User: What surface of this Chloroflexota Trm112 family protein does my nanobody cover?

Target: MSIGPNTQRLLEEDLLRCPACVTDPERRQAEQDPGRLALVHDAWLVCQSPGCGRKYPIRNDIPVLLISEGDRYRDVSVENLGKP

Starting nanobody: QVQLVESGGGLVQPGGSLRLSCAASGFTFRRYNMGWFRQDPGKEREFVAALSWYGGSTAYADSVKGRFTISRDNAKNTLYLQMNNPKPEDTAVYYCARAYVDDGKWYATSDSYWGQGTQVTVSS

Predicted complex (target, then binder):
């Protein structure tokens, strides 16, 4: 199942970033483009900044890019991510 | 549309070498982590090697470390796998993919468009 058209457009436009990483001064200083996200299981956006580990669900074609959501799944491996 | 086309496979003897290529199109290649994965018939694809989009960081499966080298040429939108000293257990279909890391393990992204792969056969 592919992602919905809103999420697809945002990913193609390279607009989405991990909100925790983009607001972290140390990461902004250390990384060229902090908070880049990888699409996982066509349902999750996983932060690729080293050591972050945050994962954000896509619900109803809307990426839920809230730090509290990312924190919730930080210790859940991608193999154990369920339906968002 | 994203396309990844693997090539360079073939029959190789143990102790020889082979270089695989992955031609990428339909996305901004230089902005993606890339990886090589391989698959035996009837089994799941397994991770072989990965290369970060920025900074040049690499990772290898333990079974190939020291023997295989991943590299890329962003100007040619091409990913490479240099296979030195291949062993019979390296026999598989090899695929490239856009990759990500989670908790120290590398995976293909779910929006990777798998190609046909390239067969590598290492004679026993």
């Amino acid at each position: 199942m592919s992602i919905g058209p809103n999420t697809q457009r945002l990913l193609e436009e390279d607009l989405l970033r991990c909100p925790a990483c983009v607001t972290d001064p140390e990461r902004r200083q250390a990384e060229q483009d902090p908070g880049r996200l990888a699409l996982v299981h066509d349902a999750w956006l996983v932060c690729q900044s080293p050591g972050c580990g945050r994962k954000y669900p896509i619900r109803n074609d809307i990426p839920v890019l809230l730090i509290s959501e990312g924190d919730r799944y930080r210790d859940v491996s991608v193999e154990n991510l369920g339906k968002p | 549309q994203v396309q990844l086309v693997e090539s360079g496979g073939g029959l190789v003897q143990p102790g020889g070498s082979l270089r695989l290529s992955c031609a990428a199109s339909g996305f901004t290649f230089r902005r993606y982590n890339m990886g090589w994965f391989r698959q035996d018939p009837g089994k799941e694809r397994e991770f072989v090697a990965a290369l970060s989009w920025y900074g040049g960081s690499t990772a290898y499966a333990d079974s190939v470390k020291g023997r295989f080298t991943i590299s890329r040429d962003n100007a040619k939108n091409t990913l490479y796998l240099q296979m030195n000293n291949p062993k019979p257990e390296d026999t598989a279909v090899y695929y490239c993919a856009r990759a990500y890391v989670d908790d120290g393990k590398w995976y293909a992204t779910s929006d990777s468009y798998w190609g046909q792969g390239t067969q590598v056969t290492v004679s026993s």

Advisor: It covers a hydrophobic strand patch, target A38, L39 and V40, and nearby V78, ringed by polar and charged residues. Numbering is sequential along each chain, rather than by an antibody scheme. Every structure and effect on binding here is computed, not measured.

User: Is W53S+V101A+D102Y a gain or a loss for binding?

Advisor: A large predicted loss. Binder D102 gives up a salt bridge to target K55 and a hydrogen bond to the V78 backbone, while binder W53 gives up packing against target D33 and R36. No reliable pose emerges, and no single mutation can be blamed.

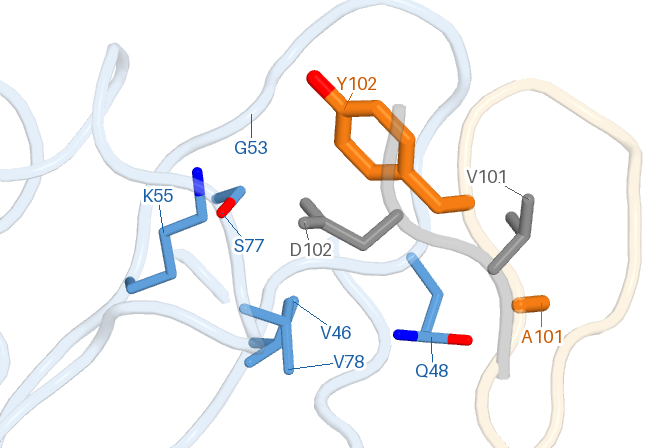
D102Y+V101A near target Q48, K55 and V78, with old side chains gray, new ones orange and target residues blue. Here and below, any dashes link polar atoms that lie close in one sampled model; some don't hold up in repeat predictions, and the text doesn't count them.

User: Should W53S+V101L+D111Y bind worse than the parent sequence?

Advisor: No, it is predicted to bind better, and becomes the parent sequence. In CDR3, Y111 rests against target H41, whereas D111 met L39, and L101 keeps the backbone hydrogen bond to target Q48. The smaller S53 only grazes target R36. The pose shifts, adding a hydrogen bond from binder N33 to Q48, but the three mutations' effects cannot be separated.

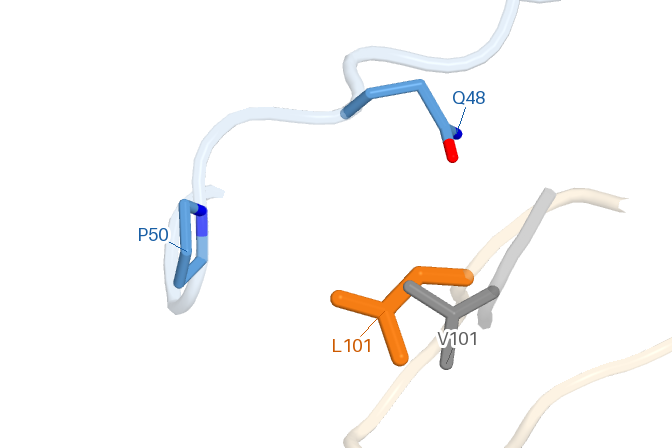
V101L beside target Q48 and P50.

User: Tell me what Y111E does to affinity.

Advisor: It sharply lowers predicted affinity, leaving no dependable pose. A carboxylate replaces the ring lying against target H41, perhaps an awkward neighbor for acidic target D42 in this arrangement.

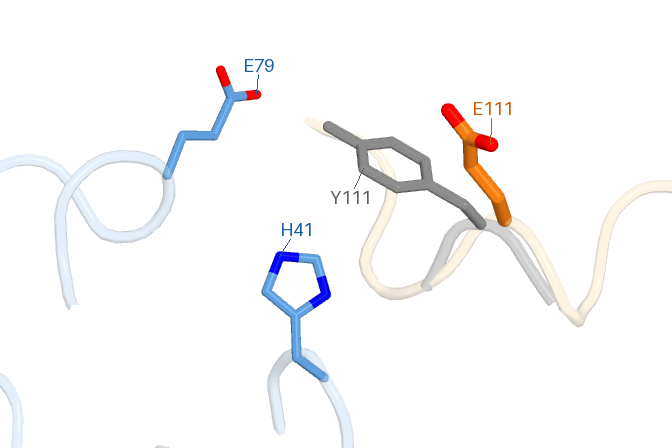
Y111E laid onto the parent pose, with target H41 and E79.

User: Does F29L+T109D+Y113A improve complementarity?

Advisor: Yes, modelled binding improves, making this the parent sequence. Binder D109 still bonds to the target H41 backbone, as T109 did, and adds packing against V40 and H41. Position 29 has no stable contact either way, and A113 loses a faint touch on target D42. The pose shifts, bringing binder Y32 onto target L39, so fuller coverage of the strand may explain the gain.

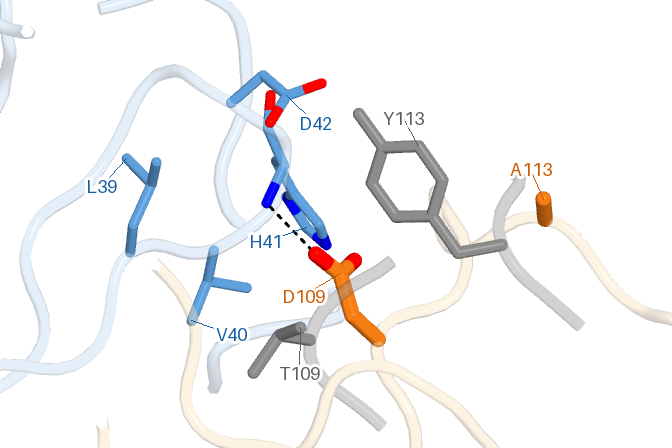
T109D+Y113A with target L39, V40, H41 and D42.

User: Does S52I+R98G+Y111S weaken binding?

Advisor: Yes, greatly, by prediction, and no pose is trustworthy. The design removes binder R98's salt bridge to target D42 and Y111's packing against target H41, and enlarges residue 52 near target R36. Any of these could contribute.

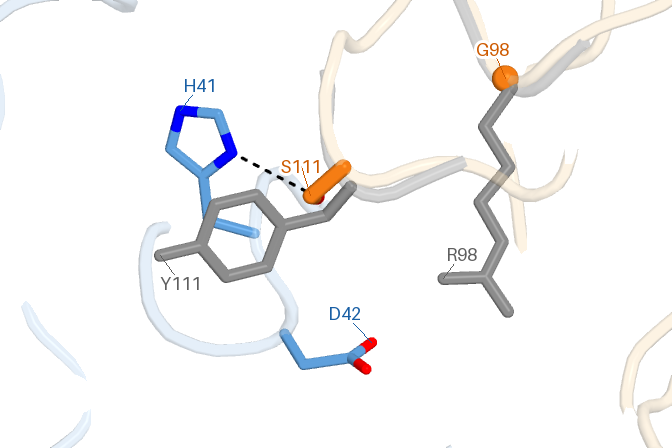
Y111S+R98G beside target H41 and D42.

User: Does Y32K+Y100F+D109E weaken or strengthen the grip?

Advisor: It weakens the predicted grip, and the binder sits differently. K32 trades packing against target L39 and a hydrogen bond to D42 for a salt bridge to D14. F100 retains target V40 and V78 and adds A38 and Q48, while E109 leaves target V40 and H41 for A38. The new contacts apparently fail to compensate.

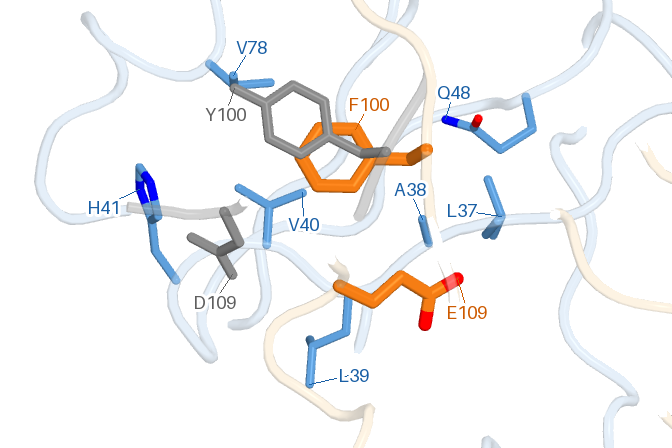
Y100F+D109E with target A38, V40, H41 and V78.

User: Is G55D+Y100V+Y111I a gain or a loss?

Advisor: A large computed loss. V100 still reaches the target's hydrophobic patch, I111 meets target H41 and D42, and D55 finds no lasting partner. The shifted pose costs binder R31 a salt bridge to target E12, and binder S53 its backbone bond to target R36. Smaller, branched side chains may seat the binder less well, though none is tested alone.

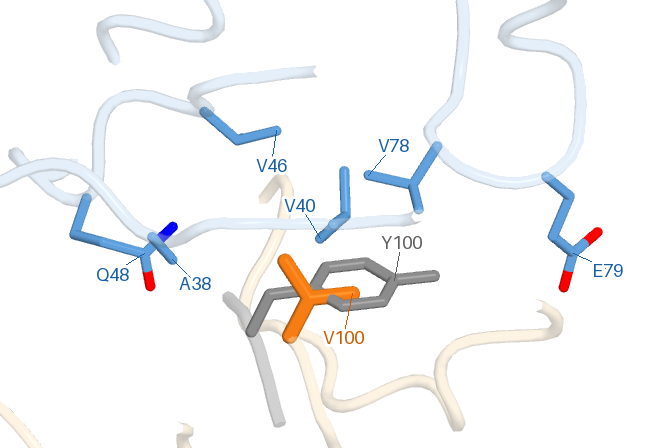
Y100V among target A38, V40, V46 and V78.

User: Should N33T+L101F+S110N bind worse than the parent sequence?

Advisor: No, about the same is expected, so the parent sequence stays. T33 loses the hydrogen bond to target Q48, while F101 keeps its backbone bond there and adds packing against Q48 and P50. These may cancel out. Binder position 110 loses only a glancing contact.

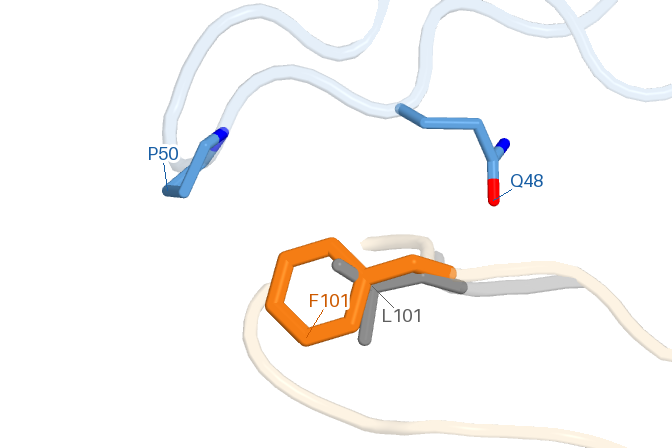
L101F beside target Q48 and P50.

User: Tell me what Y54G does to affinity.

Advisor: It raises predicted affinity and is carried forward. In CDR2, Y54 lies against target L11, E12 and D14 and hydrogen-bonds to E12, whereas glycine merely brushes R36. The contacts do not explain the gain; glycine may let the loop relax.

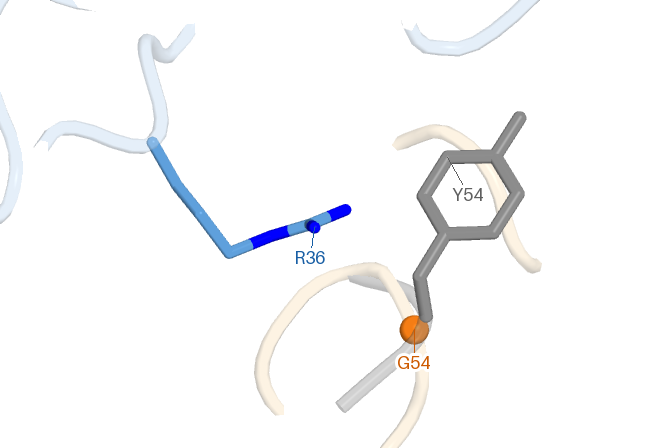
Y54G near target R36, with the old binder laid onto the new pose.

User: Does Y111Q improve complementarity?

Advisor: No, modelled binding is essentially unchanged, and tyrosine stays. Glutamine also leans on target H41, suggesting that this contact needs no aromatic ring. Because glutamate is similarly shaped, its earlier loss plausibly reflects charge.

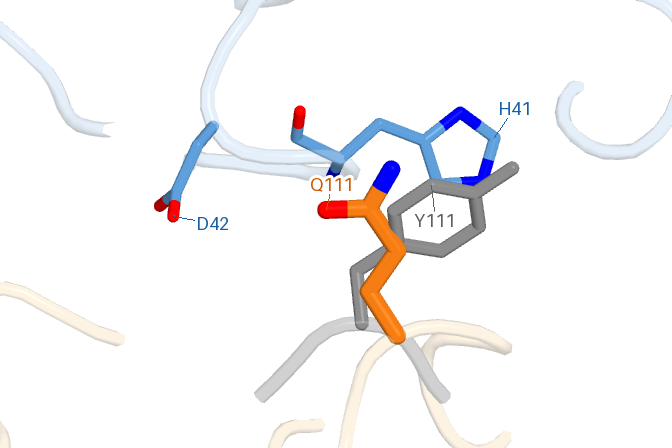
Y111Q beside target H41 and D42.

User: Does S57T+K105R+A113Y weaken binding?

Advisor: No, predicted binding looks unaffected. None of these binder positions holds a stable target contact before or after, and the mutations are not kept.

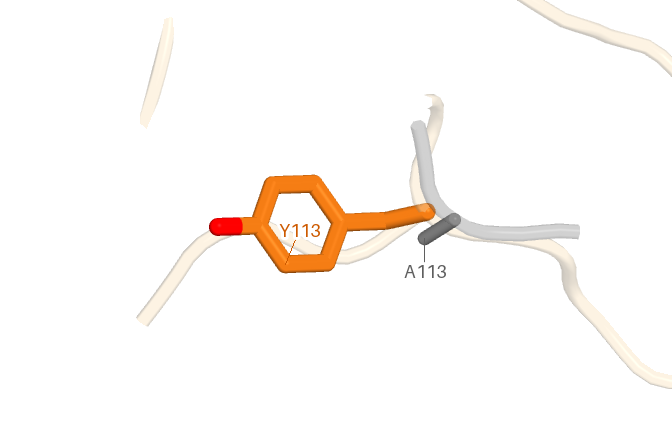
A113Y, with no target residue close enough to draw.

User: Does S57T alone weaken or strengthen the grip?

Advisor: Neither, by prediction, so serine stays. Neither side chain engages the target consistently. Binder T28 and Y32 pick up contacts with target E12 and L11, respectively, without evident benefit.

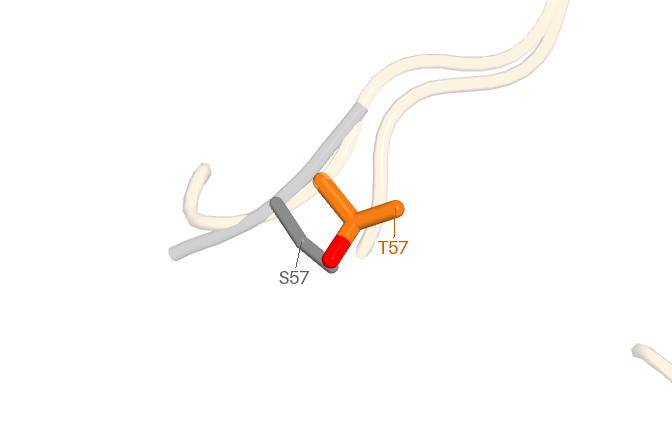
S57T, with no target residue within drawing range.

User: Is R31K a gain or a loss?

Advisor: A predicted loss. In CDR1, lysine keeps the hydrogen bond to the target E12 backbone but loses arginine's salt bridge to D14 and its packing against both. Binder S53's backbone bond to target R36 also disappears. Arginine's broad guanidinium group seems to offer more than charge alone.

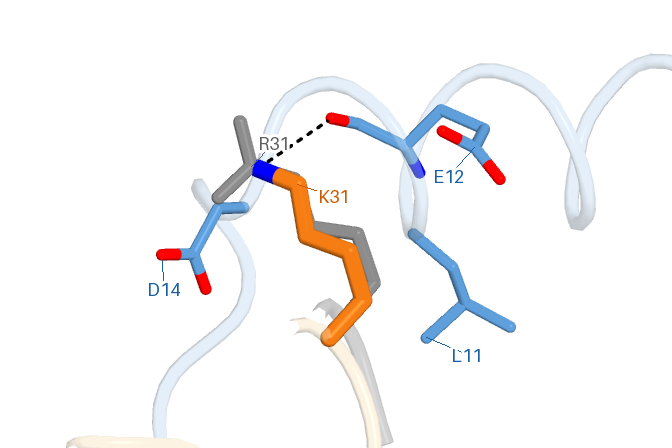
R31K with target L11, E12 and D14.

User: Should S53A bind worse than the parent sequence?

Advisor: No, it is computed to bind about equally, and is not adopted. Alanine loses serine's hydrogen bonds to target R36. Either they matter little, or new contacts from binder R30 to target E12 and binder S57 to R36 compensate.

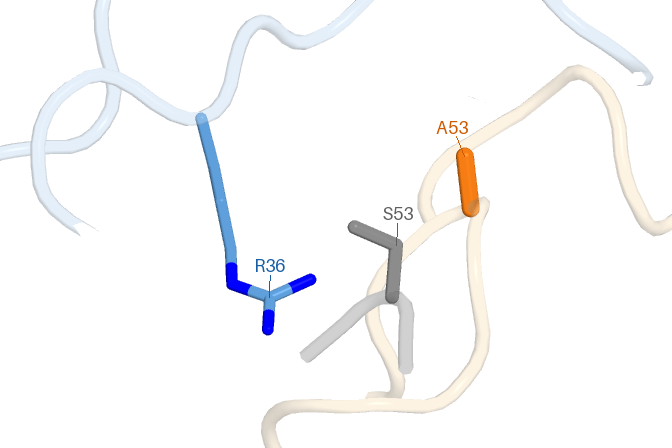
S53A beside target R36.

User: Tell me what G54T+Y100P+Y111W does to affinity.

Advisor: It lowers expected affinity severely, with no convincing pose. Proline removes the ring covering target V40 and V78 and may distort CDR3. Added bulk at binder positions 54 and 111, near target R36 and H41, could also contribute.

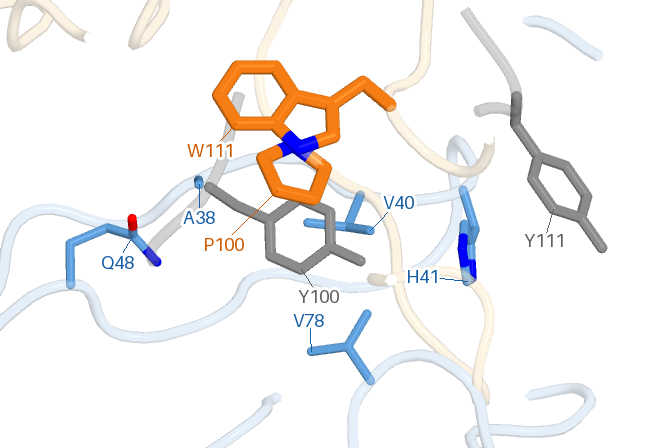
Y100P+Y111W laid onto the parent pose, with target V40, H41 and V78.

User: Does Y32F improve complementarity?

Advisor: No, predicted binding worsens. Both rings rest against target L39, so the contacts leave this unexplained. The missing hydroxyl may serve a polar role, since it can hydrogen-bond, and Y32 bonds to target D42 in an earlier parent.

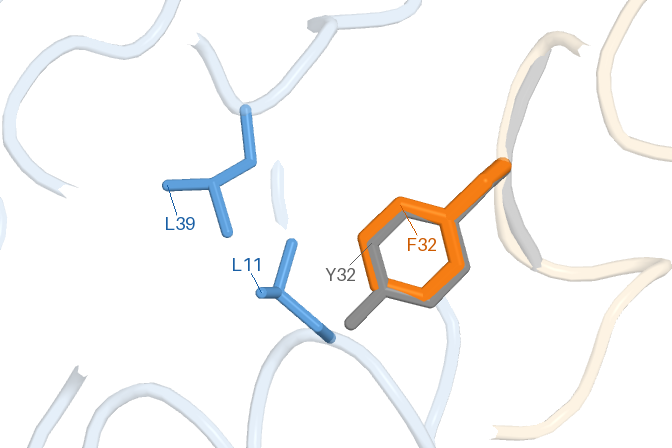
Y32F with target L11 and L39.

User: Which design is best overall?

Advisor: The one carrying F29L+W53S+Y54G+V101L+T109D+D111Y+Y113A. It has a confidently modelled interface and is predicted to bind far better than the starting nanobody.

Its sequence: QVQLVESGGGLVQPGGSLRLSCAASGFTLRRYNMGWFRQDPGKEREFVAALSSGGGSTAYADSVKGRFTISRDNAKNTLYLQMNNPKPEDTAVYYCARAYLDDGKWYADSYSAWGQGTQVTVSS

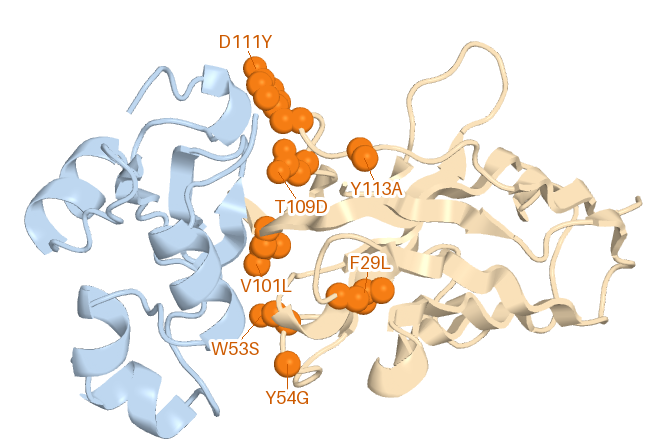
The whole final complex, target pale blue and binder pale orange, with side chains that differ from the start as orange spheres.

User: What does this target want from a binder?

Advisor: The predictions favor a CDR3 spread over the hydrophobic patch and its rim: binder Y100 against target V40 and V78, with binder D102 and D109 bonding to the target backbone at V78 and H41. Binder N33 and the L101 backbone hold target Q48. These positions change only in combinations, so their individual preferences are less certain.

Single mutations favor arginine at binder 31 for target E12 and D14, tyrosine at 32 against target L39, glycine at 54, and neutral tyrosine or glutamine at 111 against target H41. Binder 53 accepts serine or alanine, and 57 serine or threonine. The predictions disfavor glutamate at 111, the seemingly conservative R31K and Y32F, and the combinations that replace binder R98, Y100 or D102.